The target is LYR motif-containing protein 9, from Metazoa.

Target sequence: MSSKLVKTPLGLYKHLLRQLALLPEPMRPHYKHRIRQEYHSYSDETDTDRVEEIIQQTIKDAEWVVNKYKTSS

Starting antibody Fv, numbered sequentially along each chain: VH: QVQLPESGPRLVKPSETLSLTCSVSGESINSRYISWTWIRQHPGKGLEWIGNIDYSGDTNYSPSLKTRLTISIDTSKNQFYLRLNSATAADTAVYYCARENDGLGFGIEGNLGLDVWGQGTTVTVSS VL: DIVMTQSPLSLPVTPGEPASISCRSSQSRLEEEADVVPDWYLQKPGQSPQLLIYLEFFRASGVPDRFSGSGSGTYFTLKISRVEAEDVGVYYCMQSLYEPYTFGQGTKVEIK

The two are predicted to dock like this:
């Protein structure tokens, strides 16, 4: 039921904020800051193909980061 | 100029189905970055999110209503709908439809979130 | 579910003075904290709610700059620097990070 497709820039932002809970507590402020910075760095992107490309790549990057901390603990 | 008038019966008998329509004007309901949302306000209480639907028909429902709830969309009529089965007095409320704006692009768009609301329609569930 | 708790629930104000409304998010089912990013809405008497602030601190289009939002962890604040008569109504915070989306109880602002 909580399976959600990330289809929008706001949806991506929210997805990334939810992923912070999967990180060790000391790392969360660092990645929260990076999420905010990356969201703002794409502020001129309005092309739908580019937006979708950014969304997919960012999801993959977030999964890699989460998995990195899972295996090292 | 986007407007979201709600319509439907104002009185519903217990055990019957509560059915409402939101008619979207001023833009196409078939928008990739918009979700269409139902919210209700009980007498003397605050706001309660019911659920939403996007252009492709994907829905998210409040868990407390999910077993009785159907939200649907008809892009040819530019409308989306609320059906709540087995109505009870606890379903008496003002019902709003709203546009949930998830943005086009990152960070420079106008309002995000529930940025346009209908005027609301009162539904009373009573014998 | 995420519970959004507003304080105060009733806020009588004198025009020209500042006002502040707080909102706190709590999650009783998770062992770890997760931040939310609230939106703020105003429902003026006899009207539908209207968006004031989204994503914690961005003002919606047409909202005067006397309104500002801020937050720290799970604690968030809406401030009105100088209350005007048109600012009366019920203010709601809302989170949409987790389902179901949840609203605070509302804070009724009225002229005393």
């Amino acid at each position: 039921m909580s399976s959600k497709l990330v289809k929008t820039p706001l949806g991506l932002y929210k997805h990334l904020l939810r992923q912070l809970a999967l990180l060790p507590e000391p790392m969360r402020p660092h990645y929260k800051h990076r999420i905010r910075q990356e969201y703002h760095s794409y502020s001129d992107e309005t092309d739908t193909d580019r937006v979708e490309e950014i969304i997919q790549q960012t999801i993959k990057d977030a999964e890699w980061v989460v998995n990195k901390y899972k295996t090292s603990s | 100029q986007v407007q979201l008038p709600e319509s439907g019966p104002r009185l519903v008998k217990p055990s019957e189905t509560l059915s409402l329509t939101c008619s979207v004007s001023g833009e196409s309901i078939n928008s990739r970055y918009i979700s269409w949302t139902w919210i209700r306000q009980h007498p003397g209480k605050g706001l309660e999110w019911i659920g939403n639907i996007d252009y492709s028909g994907d829905t998210n429902y409040s868990p407390s209503l999910k077993t009785r709830l159907t939200i649907s969309i008809d892009t040819s009529k530019n409308q989306f709908y609320l059906r709540l089965n087995s109505a009870t007095a606890a379903d008496t409320a003002v019902y709003y439809c709203a546009r949930e704006n998830d943005g086009l692009g990152f960070g420079i768009e106008g309002n995000l979130g529930l940025d346009v609301w209908g005027q609301g329609t009162t539904v009373t569930v009573s014998s | 579910d995420i519970v959004m708790t507003q304080s105060p629930l009733s806020l009588p104000v004198t025009p020209g003075e500042p006002a502040s409304i707080s909102c706190r998010s709590s999650q009783s089912r998770l062992e770890e904290e997760a931040d939310v990013v609230p939106d703020w809405y105003l429902q003026k008497p006899g009207q539908s709610p209207q968006l004031l602030i989204y994503l914690e601190f961005f003002r919606a289009s047409g909202v005067p700059d006397r309104f500002s939002g801020s937050g720290s962890g799970t604690y968030f604040t809406l401030k009105i620097s100088r209350v005007e008569a048109e600012d009366v109504g019920v203010y709601y915070c809302m989170q949409s990070l987790y389902e179901p989306y949840t609203f605070g109880q509302g804070t009724k602002v009225e002229i005393k």

All structures and binding effects here are computed, and none of these binders has been made or tested.

## Candidate 1

Light-chain Glu33, in CDR-L1, has no steady target contact. What does Glu33Trp do?

Prediction: The mutation is predicted to be neutral, so the starting design remains the reference. The tryptophan only grazes target Ala21 and Arg28, probably burying little surface. Light-chain Glu99 loses its salt bridge to target Lys4.

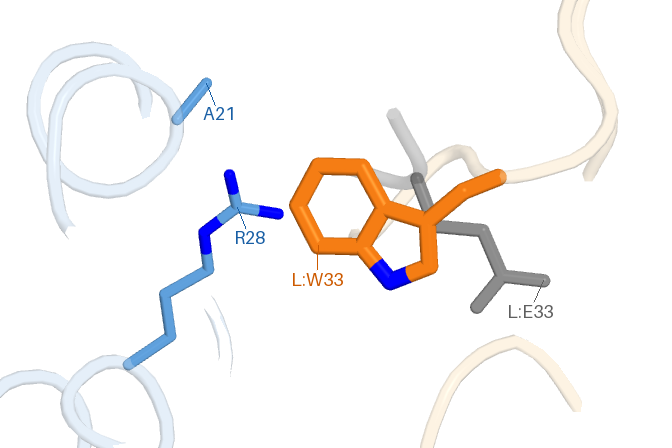
Light-chain Glu33Trp near target Ala21 and Arg28, with the old side chain gray, the new one orange and the target blue. Dashes in these pictures mark polar contacts in a single prediction; a bond that most other predictions lack is treated as absent in the text.

## Candidate 2

Heavy-chain Phe106, in CDR-H3, nestles among target Pro9, Leu12, Tyr39, Tyr42, Val51 and Ile54, while heavy-chain Leu112 meets target Leu10. How do Phe106Leu and Leu112Tyr fare alongside light-chain Glu33Lys?

Prediction: They are predicted to be tolerated, and the reference stands. Leu106 contacts target Pro9, Thr46 and Val51, and Tyr112 reaches target Tyr39, perhaps offsetting the lost ring. Lys33 stays peripheral.

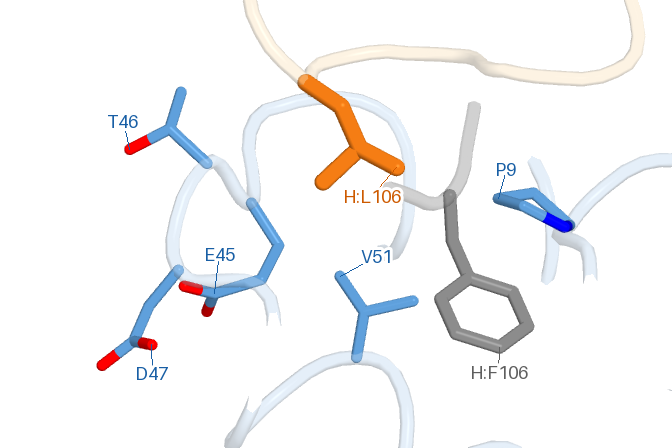
Heavy-chain Phe106Leu near target Pro9, Thr46 and Val51, with the old binder overlaid on the new pose.

## Candidate 3

Heavy-chain Gly105 skims target Pro9, Glu45, Thr46 and Val51. In CDR-L3, light-chain Tyr98 rests on target Arg18 and Glu99 pairs with target Lys4. What follows from Gly105Leu, Tyr98Leu and Glu99Asp?

Prediction: This set is expected to hurt and is dropped. No reliable pose emerges. Leucine might crowd the spot glycine occupies, but the cause is unresolved.

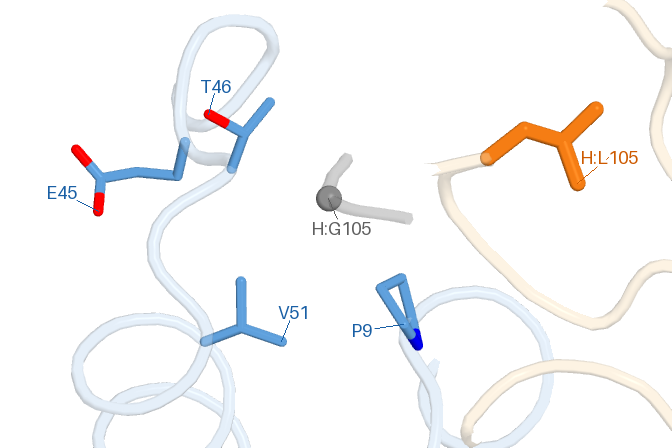
Heavy-chain Gly105Leu overlaid on the reference pose, near target Pro9, Glu45, Thr46 and Val51.

## Candidate 4

Heavy-chain Ser56, in CDR-H2, hydrogen-bonds to target Lys7. Does Ser56Leu matter?

Prediction: Little change in binding is expected, and serine stays. Leucine merely brushes the lysine. Heavy-chain Asp54 and Asp58 still pair with that charge, which may make the hydroxyl dispensable.

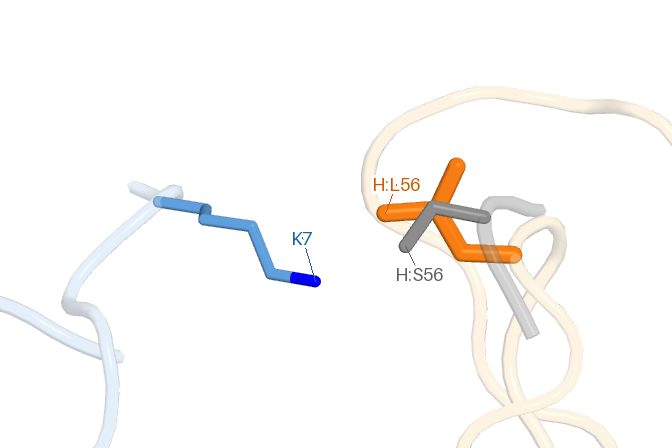
Heavy-chain Ser56Leu beside target Lys7.

## Candidate 5

Heavy-chain Asn101 and Gly103 lightly touch target Leu10 and Pro9 respectively, and light-chain Phe57 grazes target Arg36. What about Asn101Ser, Gly103Pro and Phe57Ile?

Prediction: The trio is predicted to be neutral and is not kept. All remain marginal contacts. Gains elsewhere, including a salt bridge from light-chain Glu56 to target Arg36, seem to balance lost packing on target Thr8, Leu10 and Tyr39.

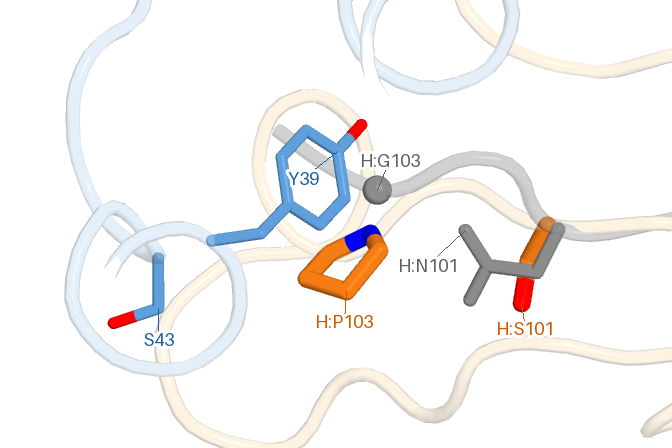
Heavy-chain Gly103Pro and Asn101Ser near target Tyr39 and Ser43, with the old binder overlaid on the new pose.

## Candidate 6

Heavy-chain Gly107, in CDR-H3, sits at the fringe of target Tyr39 and Ser43. What happens with Gly107Ser?

Prediction: Serine is predicted to boost binding, and this becomes the reference. It only brushes target Ser43, but heavy-chain Asp102 gains a hydrogen bond to target Thr8, while light-chain Glu99 lets go of target Lys4. The benefit may be indirect, since replacing glycine restricts a loop's flexibility.

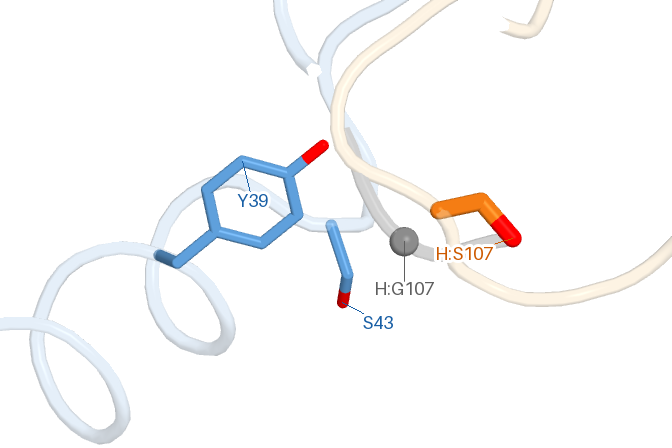
Heavy-chain Gly107Ser near target Tyr39 and Ser43.

## Candidate 7

Next door, heavy-chain Ile108 makes slight contact with target Tyr39. How does Ile108His compare?

Prediction: Histidine is predicted to diminish binding, so isoleucine stays. The new side chain finds no steady partner, although the backbones of heavy-chain Phe106 and Ser107 gain hydrogen bonds to target Glu45 and Ser43. These contacts do not explain the decline; isoleucine may help shape the loop.

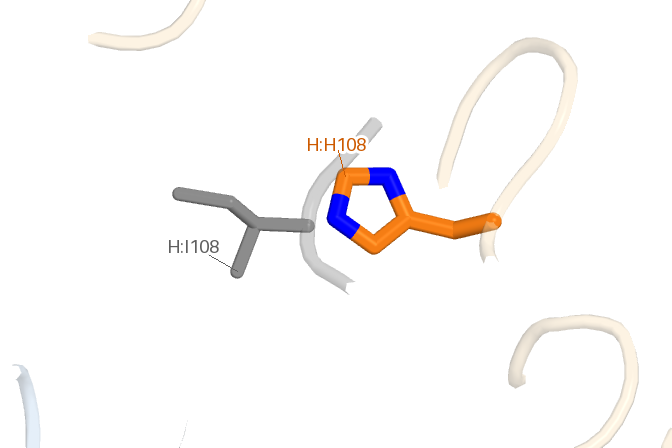
Heavy-chain Ile108His, with the old binder overlaid on the new pose and no target residue close enough to draw.

## Candidate 8

Heavy-chain Asp102 hydrogen-bonds to target Thr8 and lies against Thr8 and Leu10. Light-chain Glu56 grazes target Lys32. What do Asp102Thr and Glu56Gln do together with light-chain Tyr98Phe, beside target Arg18?

Prediction: The combination is predicted to be deleterious and is discarded. Thr102 and Phe98 preserve the packing, but the hydrogen bond disappears and Gln56 disengages. Losing the aspartate's bond may outweigh new salt bridges to target Lys4 and Lys14.

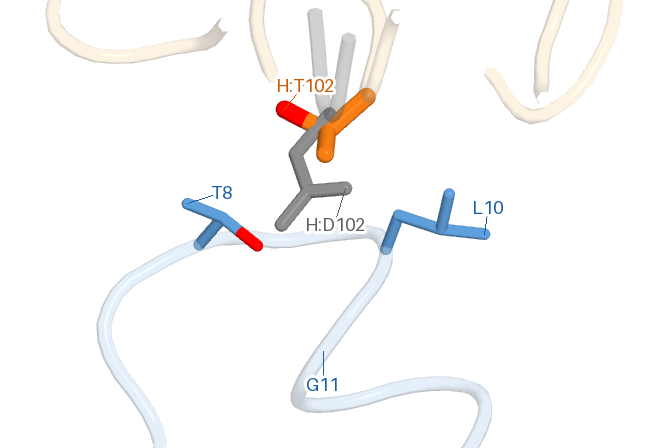
Heavy-chain Asp102Thr near target Thr8, Leu10 and Gly11.

## Candidate 9

Light-chain Leu55, in CDR-L2, leans on target Leu10, and light-chain Tyr98 on target Arg18. Light-chain Tyr101 has no steady partner. What comes of Leu55Ser, Tyr98Val and Tyr101Ser?

Prediction: They are predicted to destabilize the complex severely, and the reference holds. The pose is too uncertain to assign contacts. Replacing a hydrophobic contact with a small polar serine at position 55 is one plausible cause.

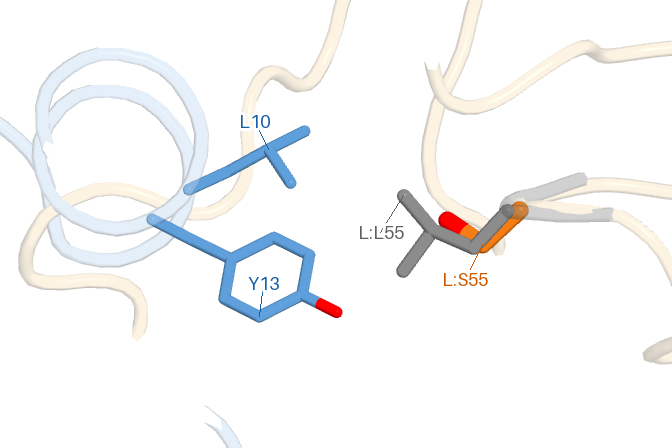
Light-chain Leu55Ser overlaid on the reference pose, near target Leu10 and Tyr13.

## Candidate 10

Heavy-chain Tyr33, in CDR-H1, covers target Thr8 and Pro9, near the patches held by heavy-chain Asp102 and Phe106. What is the effect of Tyr33Leu, Asp102Val and Phe106Met?

Prediction: The set is expected to hurt badly and is rejected. The pose shifts, and none of the new residues holds a steady contact. Changing neighbouring anchors together probably undoes the grip around target Pro9.

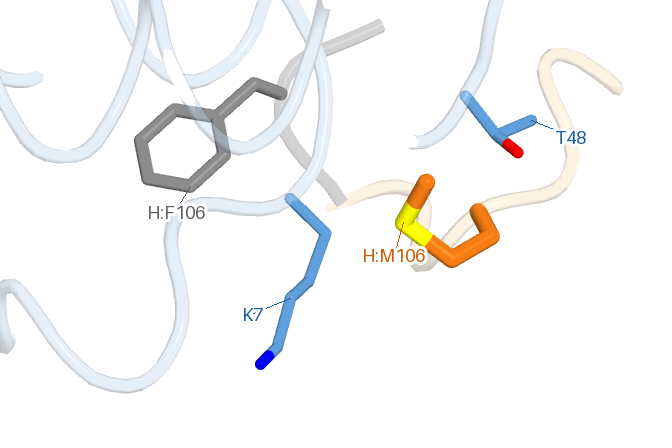
Heavy-chain Phe106Met with target Lys7 and Thr48, and the old binder overlaid on the new pose.

## Candidate 11

Heavy-chain Ser56 still hydrogen-bonds to target Lys7. What does a negative charge, Ser56Asp, do here?

Prediction: Aspartate is predicted to be neutral and is not adopted. It forms a salt bridge, but another acid probably adds little to a lysine already flanked by aspartates.

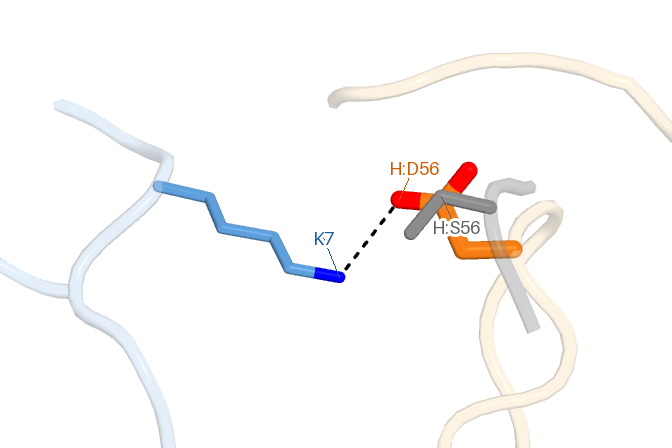
Heavy-chain Ser56Asp beside target Lys7.

## Candidate 12

Heavy-chain Asn60 lies against target Lys4. Light-chain Val37, in CDR-L1, touches target Leu17, and light-chain Ser96 hydrogen-bonds to target Lys14. How do Asn60Tyr, Val37Glu and Ser96Thr fare?

Prediction: Together they are predicted to be advantageous, and all enter the reference. Glu37 retains the Leu17 contact, packs against and hydrogen-bonds to target Tyr13, and forms salt bridges with target Lys32 and Arg36. Tyr60 and Thr96 keep their predecessors' contacts, and heavy-chain Tyr55 gains a bond to the target Lys7 backbone. A long acidic side chain suits this basic patch, though its contribution is not isolated.

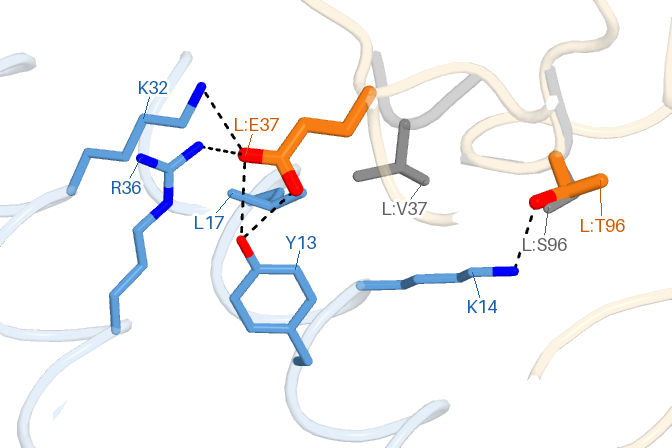
Light-chain Val37Glu and Ser96Thr among target Tyr13, Lys14, Leu17, Lys32 and Arg36.

## Candidate 13

Heavy-chain Asp58 pairs with target Lys7. Light-chain Leu55 now contacts target Leu10 and Tyr13, and light-chain Leu97 spans target Lys14, Leu17 and Arg18. What about Asp58Thr, Leu55Val and Leu97Phe?

Prediction: Binding is predicted to diminish sharply, so none is kept. Thr58 loses the salt bridge, Val55 hardly reaches Leu10, and Phe97 keeps a backbone bond to Arg18 but no longer packs against it. These losses probably add up.

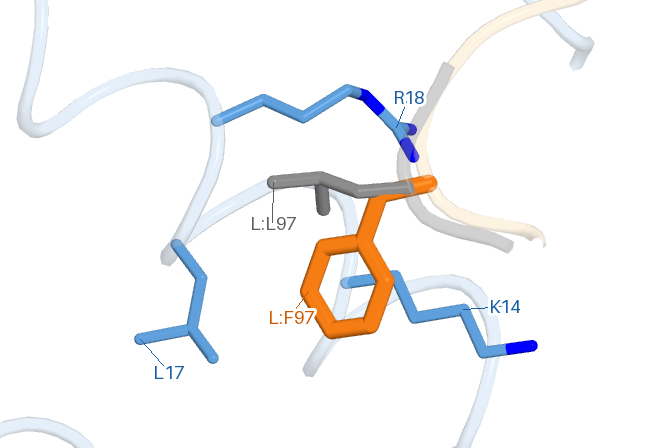
Light-chain Leu97Phe near target Lys14, Leu17 and Arg18.

## Candidate 14

Heavy-chain Arg32 rests on target Thr48. Heavy-chain Asp102 and light-chain Leu55 both flank target Leu10. What follows from Arg32Leu, Asp102Phe and Leu55Phe?

Prediction: These are predicted to be highly damaging, leaving the reference in place. Both phenylalanines retain the old packing, but the bond to target Thr8 goes, Leu32 disengages, and heavy-chain Leu112 loses target Leu10. The rings may crowd this area.

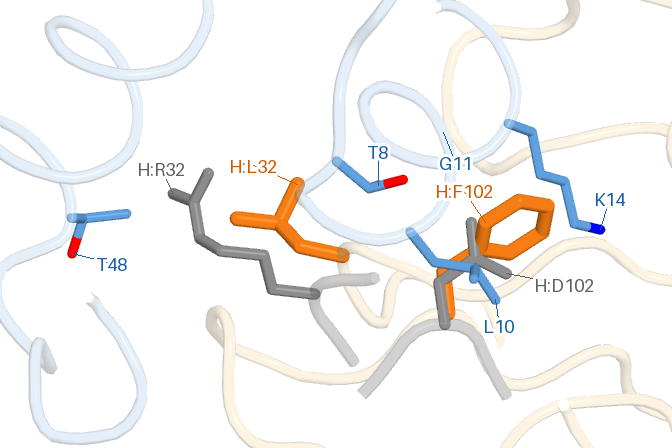
Heavy-chain Asp102Phe and Arg32Leu with target Thr8, Leu10, Gly11, Lys14 and Thr48.

## Candidate 15

Heavy-chain Tyr55 and Ser56 both hydrogen-bond to target Lys7, and heavy-chain Ser107 skims target Ser43. What do Tyr55His, Ser56Gly and Ser107Thr do?

Prediction: The changes are predicted to be tolerated but are not carried forward. His55 and Gly56 lose contact, while Thr107 grazes target Tyr39. Heavy-chain Asp54 now packs against target Lys7 and heavy-chain Tyr60 bonds to the target Leu5 backbone, possibly compensating.

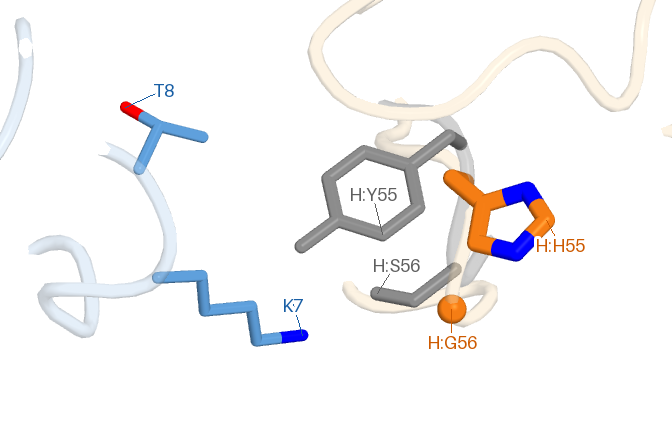
Heavy-chain Tyr55His and Ser56Gly near target Lys7 and Thr8.

## Candidate 16

What if the same residues beside target Lys7 grow, through heavy-chain Tyr55Trp and Ser56Trp, while light-chain Tyr98Asp replaces the ring on target Arg18?

Prediction: The net effect is predicted to be neutral, and the reference is unchanged. Trp56 lies against the lysine, while Trp55 and Asp98 have no steady partners. Neither tyrosine appears essential, so earlier declines involving light-chain position 98 may owe more to the accompanying mutations.

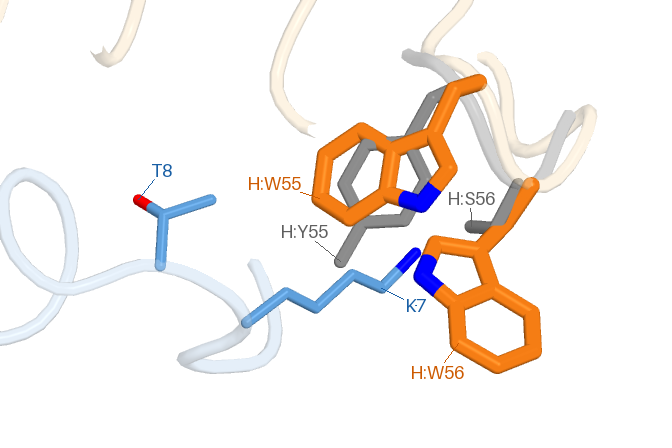
Heavy-chain Tyr55Trp and Ser56Trp near target Lys7 and Thr8.

## Candidate 17

Heavy-chain Asp54 pairs with target Lys7. Light-chain Tyr98 contacts target Arg18, and light-chain Tyr101 now hydrogen-bonds to target Lys4. How do Asp54Glu, Tyr98His and Tyr101Asp compare?

Prediction: They are predicted to destabilize the complex and are dropped. Glu54 reaches both lysines and His98 still packs, but Asp101 disengages and heavy-chain Tyr55 loses its bond to the target backbone. The added salt bridge apparently cannot offset the other changes.

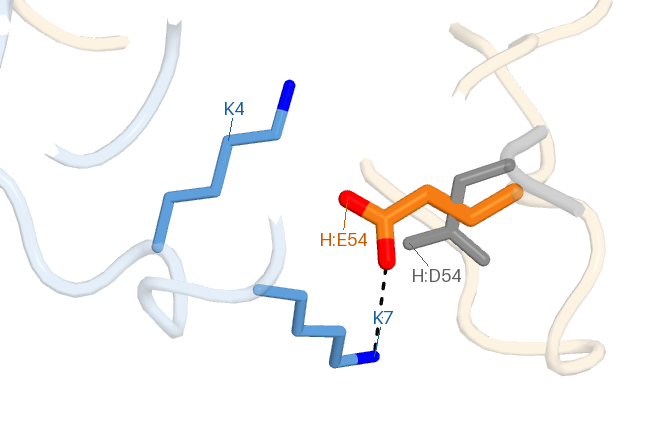
Heavy-chain Asp54Glu with target Lys4 and Lys7.

## Candidate 18

On the heavy chain, Tyr55 bonds to the target Lys7 backbone, Tyr60 lies against target Lys4, and Ile108 now has no steady contact. What comes of Tyr55Phe, Tyr60Pro and Ile108Arg?

Prediction: The set is predicted to be strongly deleterious and is rejected. Phe55 packs without the hydrogen bond, Pro60 loses contact, and Arg108 engages target His40. Since position 55 tolerates other changes, likelier causes are proline distorting CDR-H2 or arginine rearranging CDR-H3.

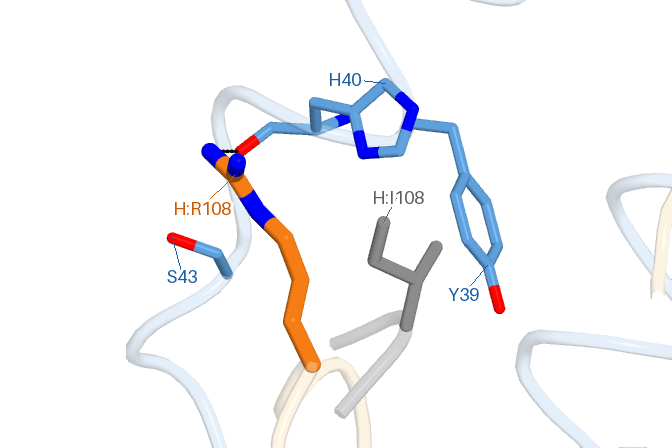
Heavy-chain Ile108Arg near target Tyr39, His40 and Ser43.

## What the predictions favor

Candidate 12 is the best design, carrying heavy-chain Asn60Tyr and Gly107Ser with light-chain Val37Glu and Ser96Thr. It is predicted to bind far better than the start, with moderate confidence in the modelled interface.

Final sequence: VH: QVQLPESGPRLVKPSETLSLTCSVSGESINSRYISWTWIRQHPGKGLEWIGNIDYSGDTYYSPSLKTRLTISIDTSKNQFYLRLNSATAADTAVYYCARENDGLGFSIEGNLGLDVWGQGTTVTVSS VL: DIVMTQSPLSLPVTPGEPASISCRSSQSRLEEEADVEPDWYLQKPGQSPQLLIYLEFFRASGVPDRFSGSGSGTYFTLKISRVEAEDVGVYYCMQTLYEPYTFGQGTKVEIK

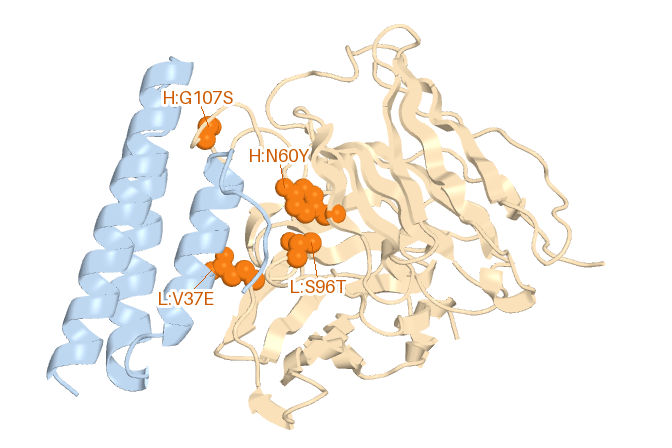
The final complex, with the target pale blue, the binder pale orange and side chains that differ from the start as orange spheres.

The predictions favor acidic side chains at the target's basic patches: heavy-chain Asp54 and Asp58 at target Lys7, and light-chain Glu37 at target Lys32 and Arg36. Polar groups complete this network, with heavy-chain Asp102 at target Thr8 and light-chain Thr96 at target Lys14.

Hydrophobic packing carries much of the rest. Heavy-chain Tyr33 and Phe106 surround target Pro9, although leucine at 106 is tolerated in a candidate that also has tyrosine at 112. Light-chain Leu55 fits target Leu10 and Tyr13, and light-chain Leu97 fits target Lys14, Leu17 and Arg18. Within CDR-H3, the predictions favor a small polar residue at 107 and isoleucine at 108.

Heavy-chain 56 and light-chain 33 accept varied side chains without predicted gain. Avoid histidine at heavy-chain 108, and be wary of replacing heavy-chain Asp102 or light-chain Leu55: every candidate that does so is predicted to bind less well, though always with other mutations present.